The surface this nanobody covered, on a lipocalin-like domain-containing protein from Streptomyces, was a stretch of beta strands and the loops beside them. It mixed glycines, valines and other nonpolar residues with threonines and a scattering of charged side chains.

Target sequence: MPLPRSRSDRDAPSPLPAAAGVWRALVRRPRETSTATFVLGPRGTAVLLSGTAGHGSWSTTDTGVFSYRITEPLIGADGRCTGWVDVDQTGVLRGAVFTSRGVSRVHDARGVLRSRVPVAVLARRWE

Starting nanobody: DVQLVESGGGLVQPGGSLRLSCAASESIANFIVMAWYRQGPGEQRELVAVITSDGSTGYADSVKGRFTISRDNAKNMVYLLMSNLRPEDTAVYYCNRNLRGPWGQGTQVTVSS

Predicted complex (target, then binder):
């Protein structure tokens, strides 16, 4: 894959992604804290592993600042998709740790927005 | 769906090495993540190593510096090179693409003098 893709944001020269790697995280929501694994690829893929697998993208927005957007399917007890969550986070990288904050938007299977959940993440590089 | 078949396990002395293989029934080029897990006797399955499609890797603290995960997209293979093996590495080892089931049969690694 050569350099930047053809979309206009990707045509601009970008700094190399500093947050690339595998991260073990605590994910804090208003009613629960859970653990997850974030995989941030050097070409901007993002994977969130927390029981289900979410997929999306990430990018550096400033020195030590990055954002990620991930879509997680919601899977019911019968294995069927009952909706999805759009995860939007802005993170700050400091050495082997990042923190991020954002809002997750929960949609039902028809795509109707049902709730907005504030989410904070504390992650350590999982070597 | 995709089938993953583990192989390469065996009986080895402490300090020894093994290379585990994970053969996929279809192209792994589209798998964003592949991972190795292990399950020791009476224990829950634990994540050992992970590799992304763009080559980033991660390891559990207990195996860092001793194990290496790799992938060969042309051969549809994922590998786990284990070195300096210890008795506590004794387990059935599994590979998986989504860090959850369904699980294959696994491959037994036994480290014993």
């Amino acid at each position: 894959m050569p350099l930047p893709r053809s979309r206009s944001d990707r045509d601009a020269p970008s700094p190399l992604p500093a947050a690339a790697g595998v991260w073990r995280a605590l994910v804090r929501r208003p009613r629960e804290t859970s653990t997850a694994t974030f995989v941030l690829g050097p070409r901007g893929t993002a994977v969130l592993l927390s029981g289900t697998a979410g997929h999306g993208s990430w990018s550096t927005t400033d020195t030590g600042v990055f954002s990620y957007r991930i879509t997680e399917p919601l899977i019911g007890a019968d294995g069927r998709c009952t909706g999805w969550v759009d995860v939007d986070q802005t993170g700050v990288l400091r050495g082997a740790v990042f923190t991020s904050r954002g809002v997750s938007r929960v949609h039902d299977a028809r795509g109707v927005l049902r709730s907005r959940v504030p989410v904070a993440v504390l992650a350590r590089r999982w070597e | 769906d995709v089938q993953l078949v583990e192989s390469g396990g065996g009986l080895v002395q402490p300090g020894g090495s093994l290379r585990l293989s994970c053969a996929a029934s279809e192209s792994i080029a589209n798998f964003i993540v592949m991972a190795w897990y292990r399950q020791g006797p009476g224990e829950q399955r634990e994540l050992v190593a992970v590799i992304t499609s763009d080559g980033s890797t991660g390891y559990a603290d207990s195996v860092k510096g001793r194990f290496t995960i790799s992938r060969d997209n042309a051969k549809n293979m994922v590998y786990l090179l284990m070195s300096n093996l210890r008795p506590e590495d004794t387990a059935v080892y599994y590979c998986n693409r989504n860090l959850r089931g369904p699980w294959g049969q696994g491959t037994q690694v036994t480290v014993s003098s």

All structures and outcomes here came from computation, and none was measured at the bench. Each trial made a substitution in the best design so far, called the current lead. Residues are numbered sequentially along each chain, not by an antibody scheme.

## Trial 1: Asn54

Asparagine in place of Asp54, in the nanobody's CDR2 loop, was predicted to weaken binding. The substitution removed a negative charge with little change in shape. Neither this variant nor the starting design could be placed reliably on the target, so contacts offered no explanation.

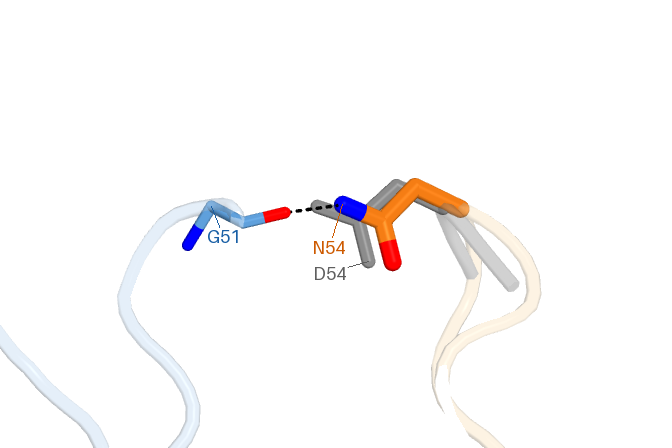
Asparagine (orange) in place of Asp54 (gray) near the target's Gly51 (blue), with the old binder laid onto the new pose. In every panel, a dashed line is a polar contact in that particular model; the text follows the consensus of the predictions, so the two can differ.

## Trial 2: Ile52

With isoleucine in place of Thr52, also in CDR2, computed binding hardly moved. Trading a hydroxyl for more hydrocarbon left the binding mode unresolved, and the starting design remained the current lead.

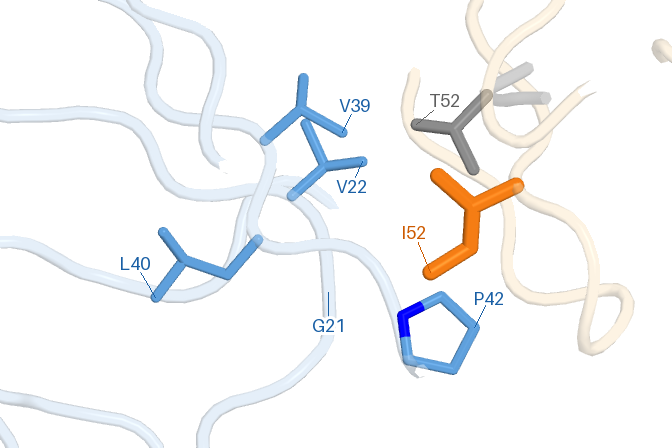
Isoleucine in place of Thr52, with the target's Gly21, Val22, Val39 and Pro42.

## Trial 3: Phe58

Phenylalanine in place of Gly58, in CDR2, was predicted to strengthen binding, and this variant became the current lead. A well-defined complex emerged, with the new ring lying against the target's Gly21, Val22 and Val39. A glycine in a strand leaves room beside its neighbors, and a flat aromatic ring probably suited that shallow, nonpolar patch.

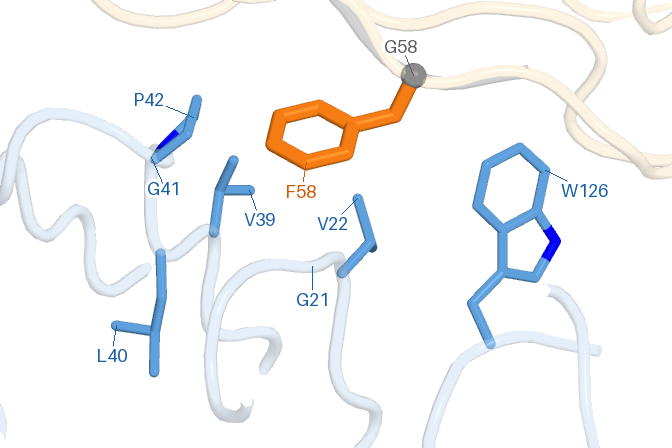
Phenylalanine in place of Gly58 near the target's Gly21, Val22 and Val39, with the old binder laid onto the new pose.

## Trial 4: Ala58

Alanine in place of Phe58 sent computed binding sharply down. The nanobody no longer had a dependable position on the target, presumably because a methyl group could not cover the patch where the ring had rested.

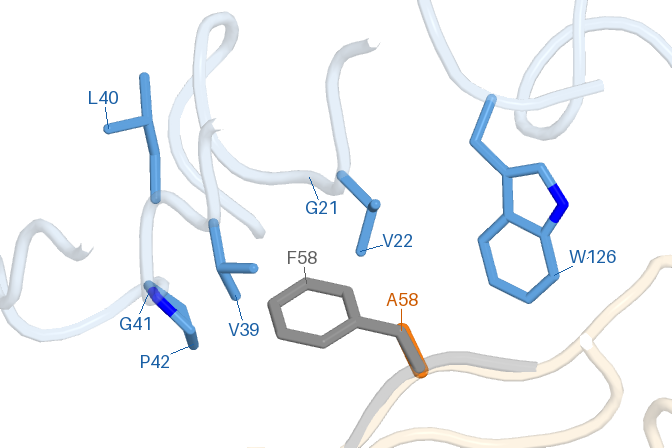
Alanine in place of Phe58, overlaid on the earlier pose near the target's Gly21, Val22 and Val39.

## Trial 5: Met58

Methionine in place of Phe58 was predicted to be strongly deleterious. The binding mode again became uncertain. Methionine is large and nonpolar but flexible, which suggested that the ring's rigid, flat shape mattered along with its bulk.

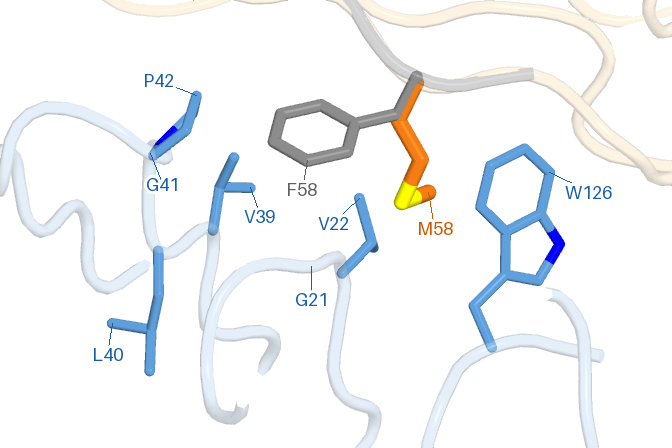
Methionine in place of Phe58, overlaid on the earlier pose near the target's Gly21, Val22 and Val39.

## Trial 6: Gln54

Glutamine in place of Asp54 was predicted to weaken binding greatly. The aspartate had made a backbone hydrogen bond with the target's Arg43 and a hydrogen bond to its Thr45, whereas the variant could not be positioned with confidence. Since asparagine had also fared poorly, the negative charge may have been useful near that arginine.

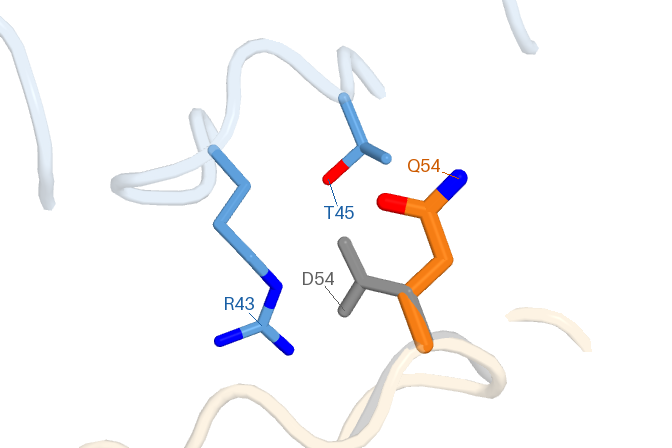
Glutamine in place of Asp54, overlaid on the earlier pose beside the target's Arg43 and Thr45.

## Trial 7: Glu99

With glutamate in place of Leu99, in CDR3, computed binding went up substantially. Leucine had simply rested against the target's Thr37 and Leu49. Glutamate stayed against Leu49, formed a backbone-to-backbone hydrogen bond with it, and added a salt bridge to the target's Arg24 and a hydrogen bond to Thr37.

The carboxylate apparently satisfied polar groups that leucine could not. Although the nanobody's Asp54 lost its hydrogen bond to the target's Thr45, Glu99 joined Phe58 in the current lead.

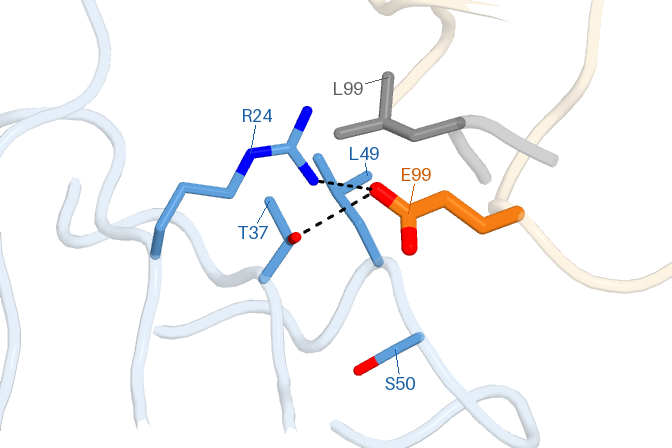
Glutamate in place of Leu99, with the target's Arg24, Thr37, Leu49 and Ser50.

## Trial 8: Met58 with Glu99

Methionine in place of Phe58, now alongside Glu99, was predicted to be deleterious. This time the complex stayed well defined, perhaps held by CDR3, and methionine touched the target's Gly21, Val22 and Val39 just as the ring had. Reaching the same residues evidently did not mean fitting them equally well.

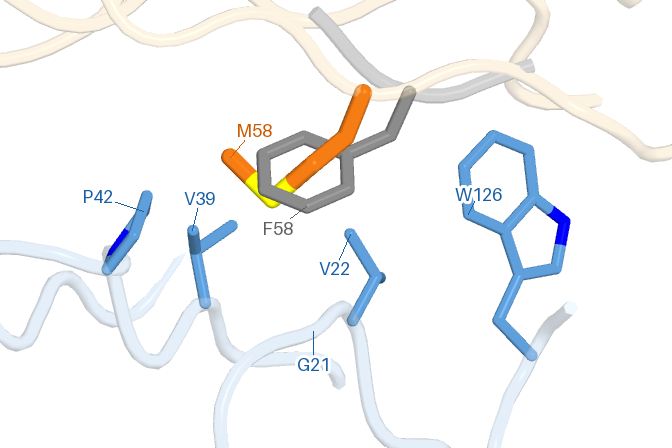
Methionine in place of Phe58, with the target's Gly21, Val22 and Val39.

## Trial 9: Asp99

Aspartate in place of Glu99 was predicted to be neutral. The shorter acid gave up the links to the target's Arg24 and Thr37 but kept the backbone hydrogen bond with Leu49, and it leaned on and hydrogen-bonded to the target's Ser50. That new partner may have offset the losses. The current lead kept glutamate.

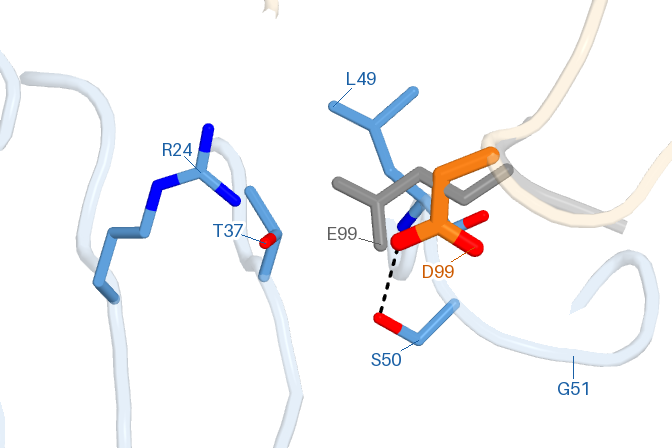
Aspartate in place of Glu99, with the target's Arg24, Thr37, Leu49 and Ser50.

## Trial 10: Ile56

Isoleucine in place of Ser56, in CDR2, drove computed binding far down. Both side chains touched the target's Pro42, but contacts shifted elsewhere. The nanobody's Val33 moved from the target's Leu49 to Val39, and its Val50 met the target's Val22. Phe58 left the target's Val39, while Glu99 lost its salt bridge and settled against the target's Ser50. The bulkier, branched residue may have nudged the whole interface out of register.

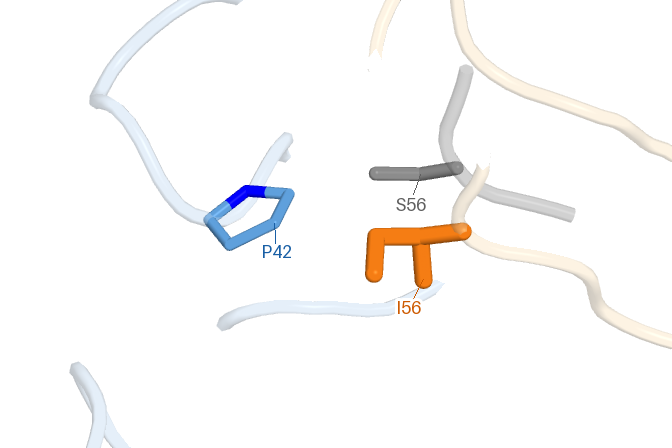
Isoleucine in place of Ser56, beside the target's Pro42.

## Trial 11: Val58

Valine in place of Phe58 was predicted to weaken binding severely. It still met the target's Gly21 and Val22 but fell short of Val39, and the nanobody's Ile32 came away from the target's Val47. New contacts from the nanobody's Leu47, Val50 and Thr52 did not appear to make up for the missing ring.

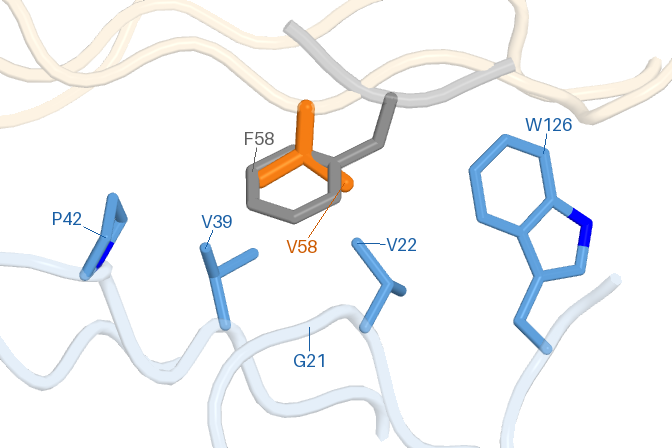
Valine in place of Phe58, with the target's Gly21, Val22 and Val39.

## Trial 12: His59

Histidine in place of Tyr59, in CDR2, left computed binding essentially unchanged and was not kept. Either ring only grazed the target's Trp126 and Glu127, which probably explained the tolerance. Elsewhere, Phe58 lost touch with the target's Val39, while the nanobody's Leu47 and Glu99 picked up the target's Leu49 and Ser50, respectively.

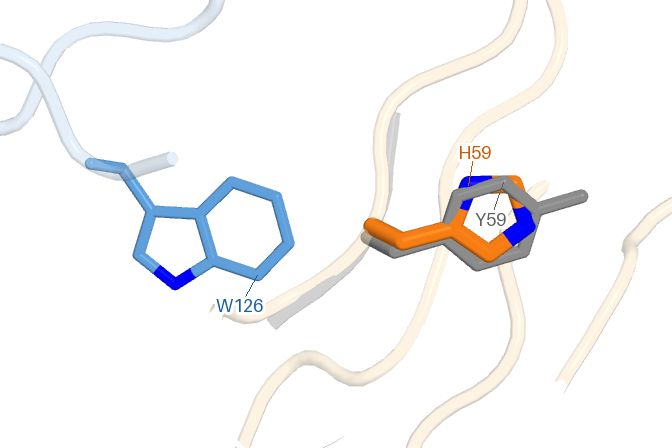
Histidine in place of Tyr59, near the target's Trp126.

## Trial 13: Met33

Methionine in place of Val33, in CDR1, was predicted to be highly deleterious. Both residues sat against the target's Val47 and Leu49, so the contacts did not explain the drop. One possibility was that the space suited a compact side chain better than a long, flexible one.

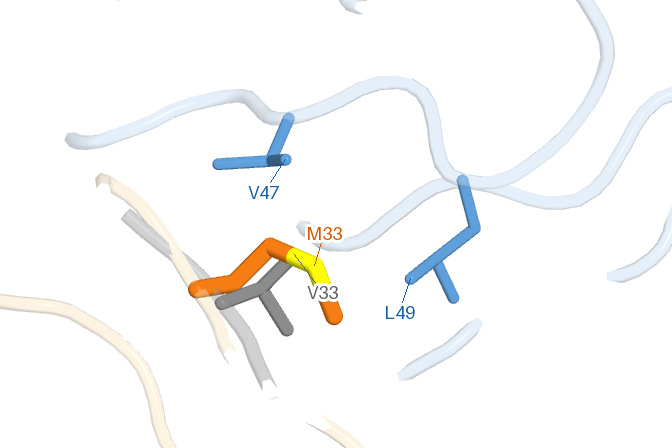
Methionine in place of Val33, with the target's Val47 and Leu49.

## Trial 14: Ile52 with Phe58 and Glu99

Isoleucine in place of Thr52, tried again in the current lead, was predicted to be beneficial and was carried forward. Threonine had only brushed the target's Val39, whereas isoleucine nestled against it, and Glu99 gained a hydrogen bond to the target's Ser50. The same substitution had been neutral in the starting design. Its extra nonpolar surface likely paid off only once other residues held the loop near that valine.

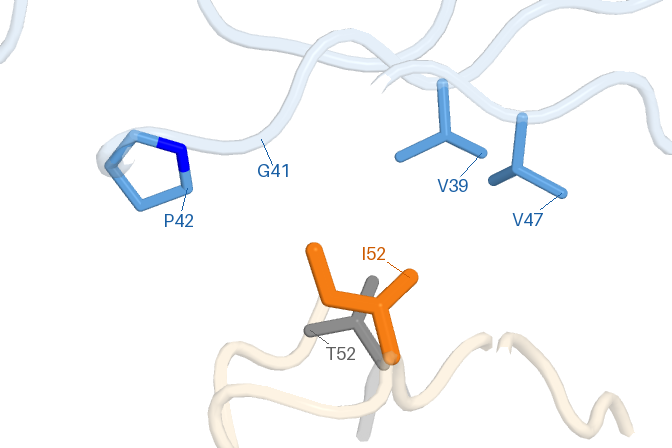
Isoleucine in place of Thr52, with the target's Val39, Gly41, Pro42 and Val47.

## Trial 15: Tyr58

With tyrosine in place of Phe58, computed binding held steady. The ring still covered the target's Gly21, Val22 and Val39, though it lacked the contact that phenylalanine by now made with the target's Glu127. This supported the idea that the aromatic ring was what mattered. Phenylalanine stayed.

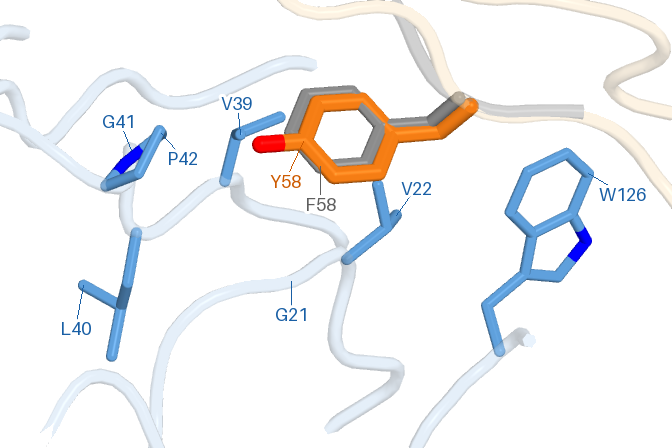
Tyrosine in place of Phe58, with the target's Gly21, Val22, Val39 and Trp126.

## Trial 16: Leu100

Leucine in place of Arg100, in CDR3, was predicted to be neutral, and the current lead kept arginine. Both lay against the target's Gly51, so the positive charge seemed to contribute little there.

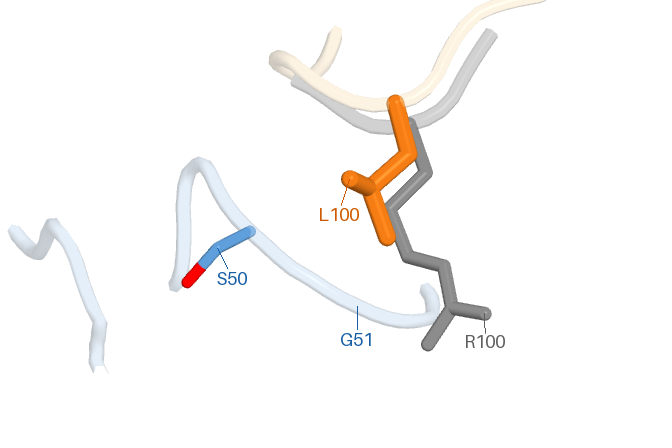
Leucine in place of Arg100, beside the target's Ser50 and Gly51.

## Trial 17: Pro99

Proline in place of Glu99 brought computed binding down. It touched the target's Leu49 and Ser50 but lost the salt bridge to Arg24 and the hydrogen bonds to Thr37, Ser50 and the Leu49 backbone. Proline has neither a carboxylate nor a backbone NH, which plausibly accounted for the decline. A backbone hydrogen bond gained between the nanobody's Asp54 and the target's Arg43 did not compensate.

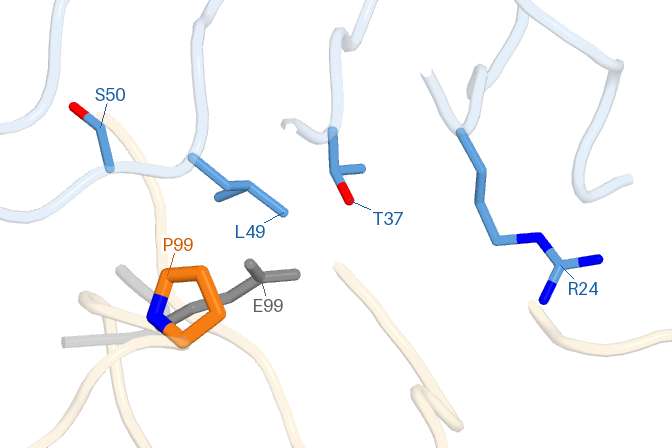
Proline in place of Glu99, with the target's Arg24, Thr37, Leu49 and Ser50.

## Trial 18: Leu32

Leucine in place of Ile32, in CDR1, was predicted to neither strengthen nor weaken binding, and was not adopted. Both isomers contacted the target's Val47 and His55, suggesting that branching mattered little here. In CDR3, Asn98 and Glu99 gained hydrogen bonds to the target's backbone at Gly51 and Thr37, respectively, while Glu99 lost its bond to the target's Ser50.

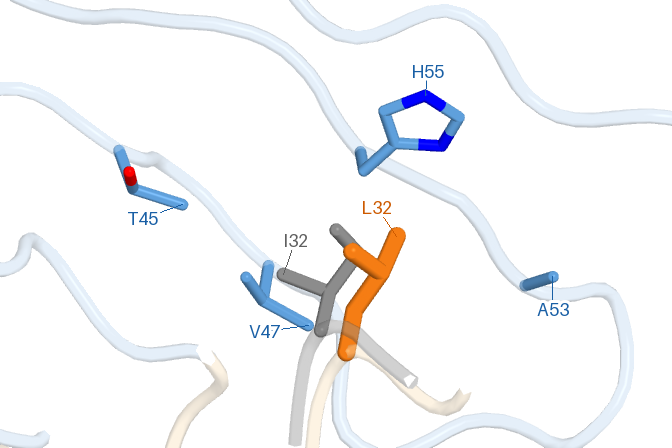
Leucine in place of Ile32, with the target's Thr45, Val47, Ala53 and His55.

## The final design

The best design came from trial 14 and carried isoleucine in place of Thr52, phenylalanine in place of Gly58 and glutamate in place of Leu99. Its predicted binding was far stronger than the starting nanobody's, with a confidently modelled interface.

Final nanobody: DVQLVESGGGLVQPGGSLRLSCAASESIANFIVMAWYRQGPGEQRELVAVIISDGSTFYADSVKGRFTISRDNAKNMVYLLMSNLRPEDTAVYYCNRNERGPWGQGTQVTVSS

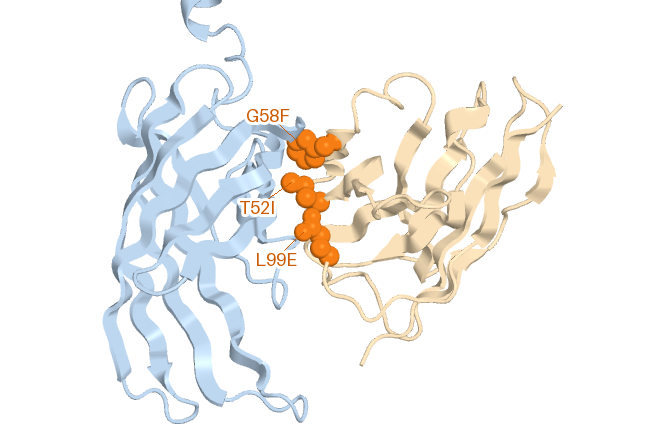
The final complex, with the target in pale blue, the nanobody in pale orange and the side chains that differ from the start as orange spheres.

## What this target wants

The predictions favored an aromatic ring at nanobody position 58, either phenylalanine or tyrosine, over the target's Gly21, Val22 and Val39. At position 99 they favored glutamate or aspartate, able to pair with the backbone of the target's Leu49 and reach nearby polar side chains. With those anchors present, isoleucine at 52 added useful packing against the target's Val39.

Around them, the nanobody's Ile32 and Val33 covered the target's Val47, and its framework also took part: Leu47 and Ala60 met the target's Trp126, and Lys64 formed a salt bridge with the target's Glu127. Those framework residues were never varied. Leucine at nanobody position 32 or 100 and histidine at 59 were tolerated.

The predictions argued against small or nonaromatic residues at 58, leucine or proline at 99, and amides in place of Asp54. They also favored keeping Val33 and Ser56 compact, since the larger hydrophobic side chain tried at each cost a great deal of computed binding.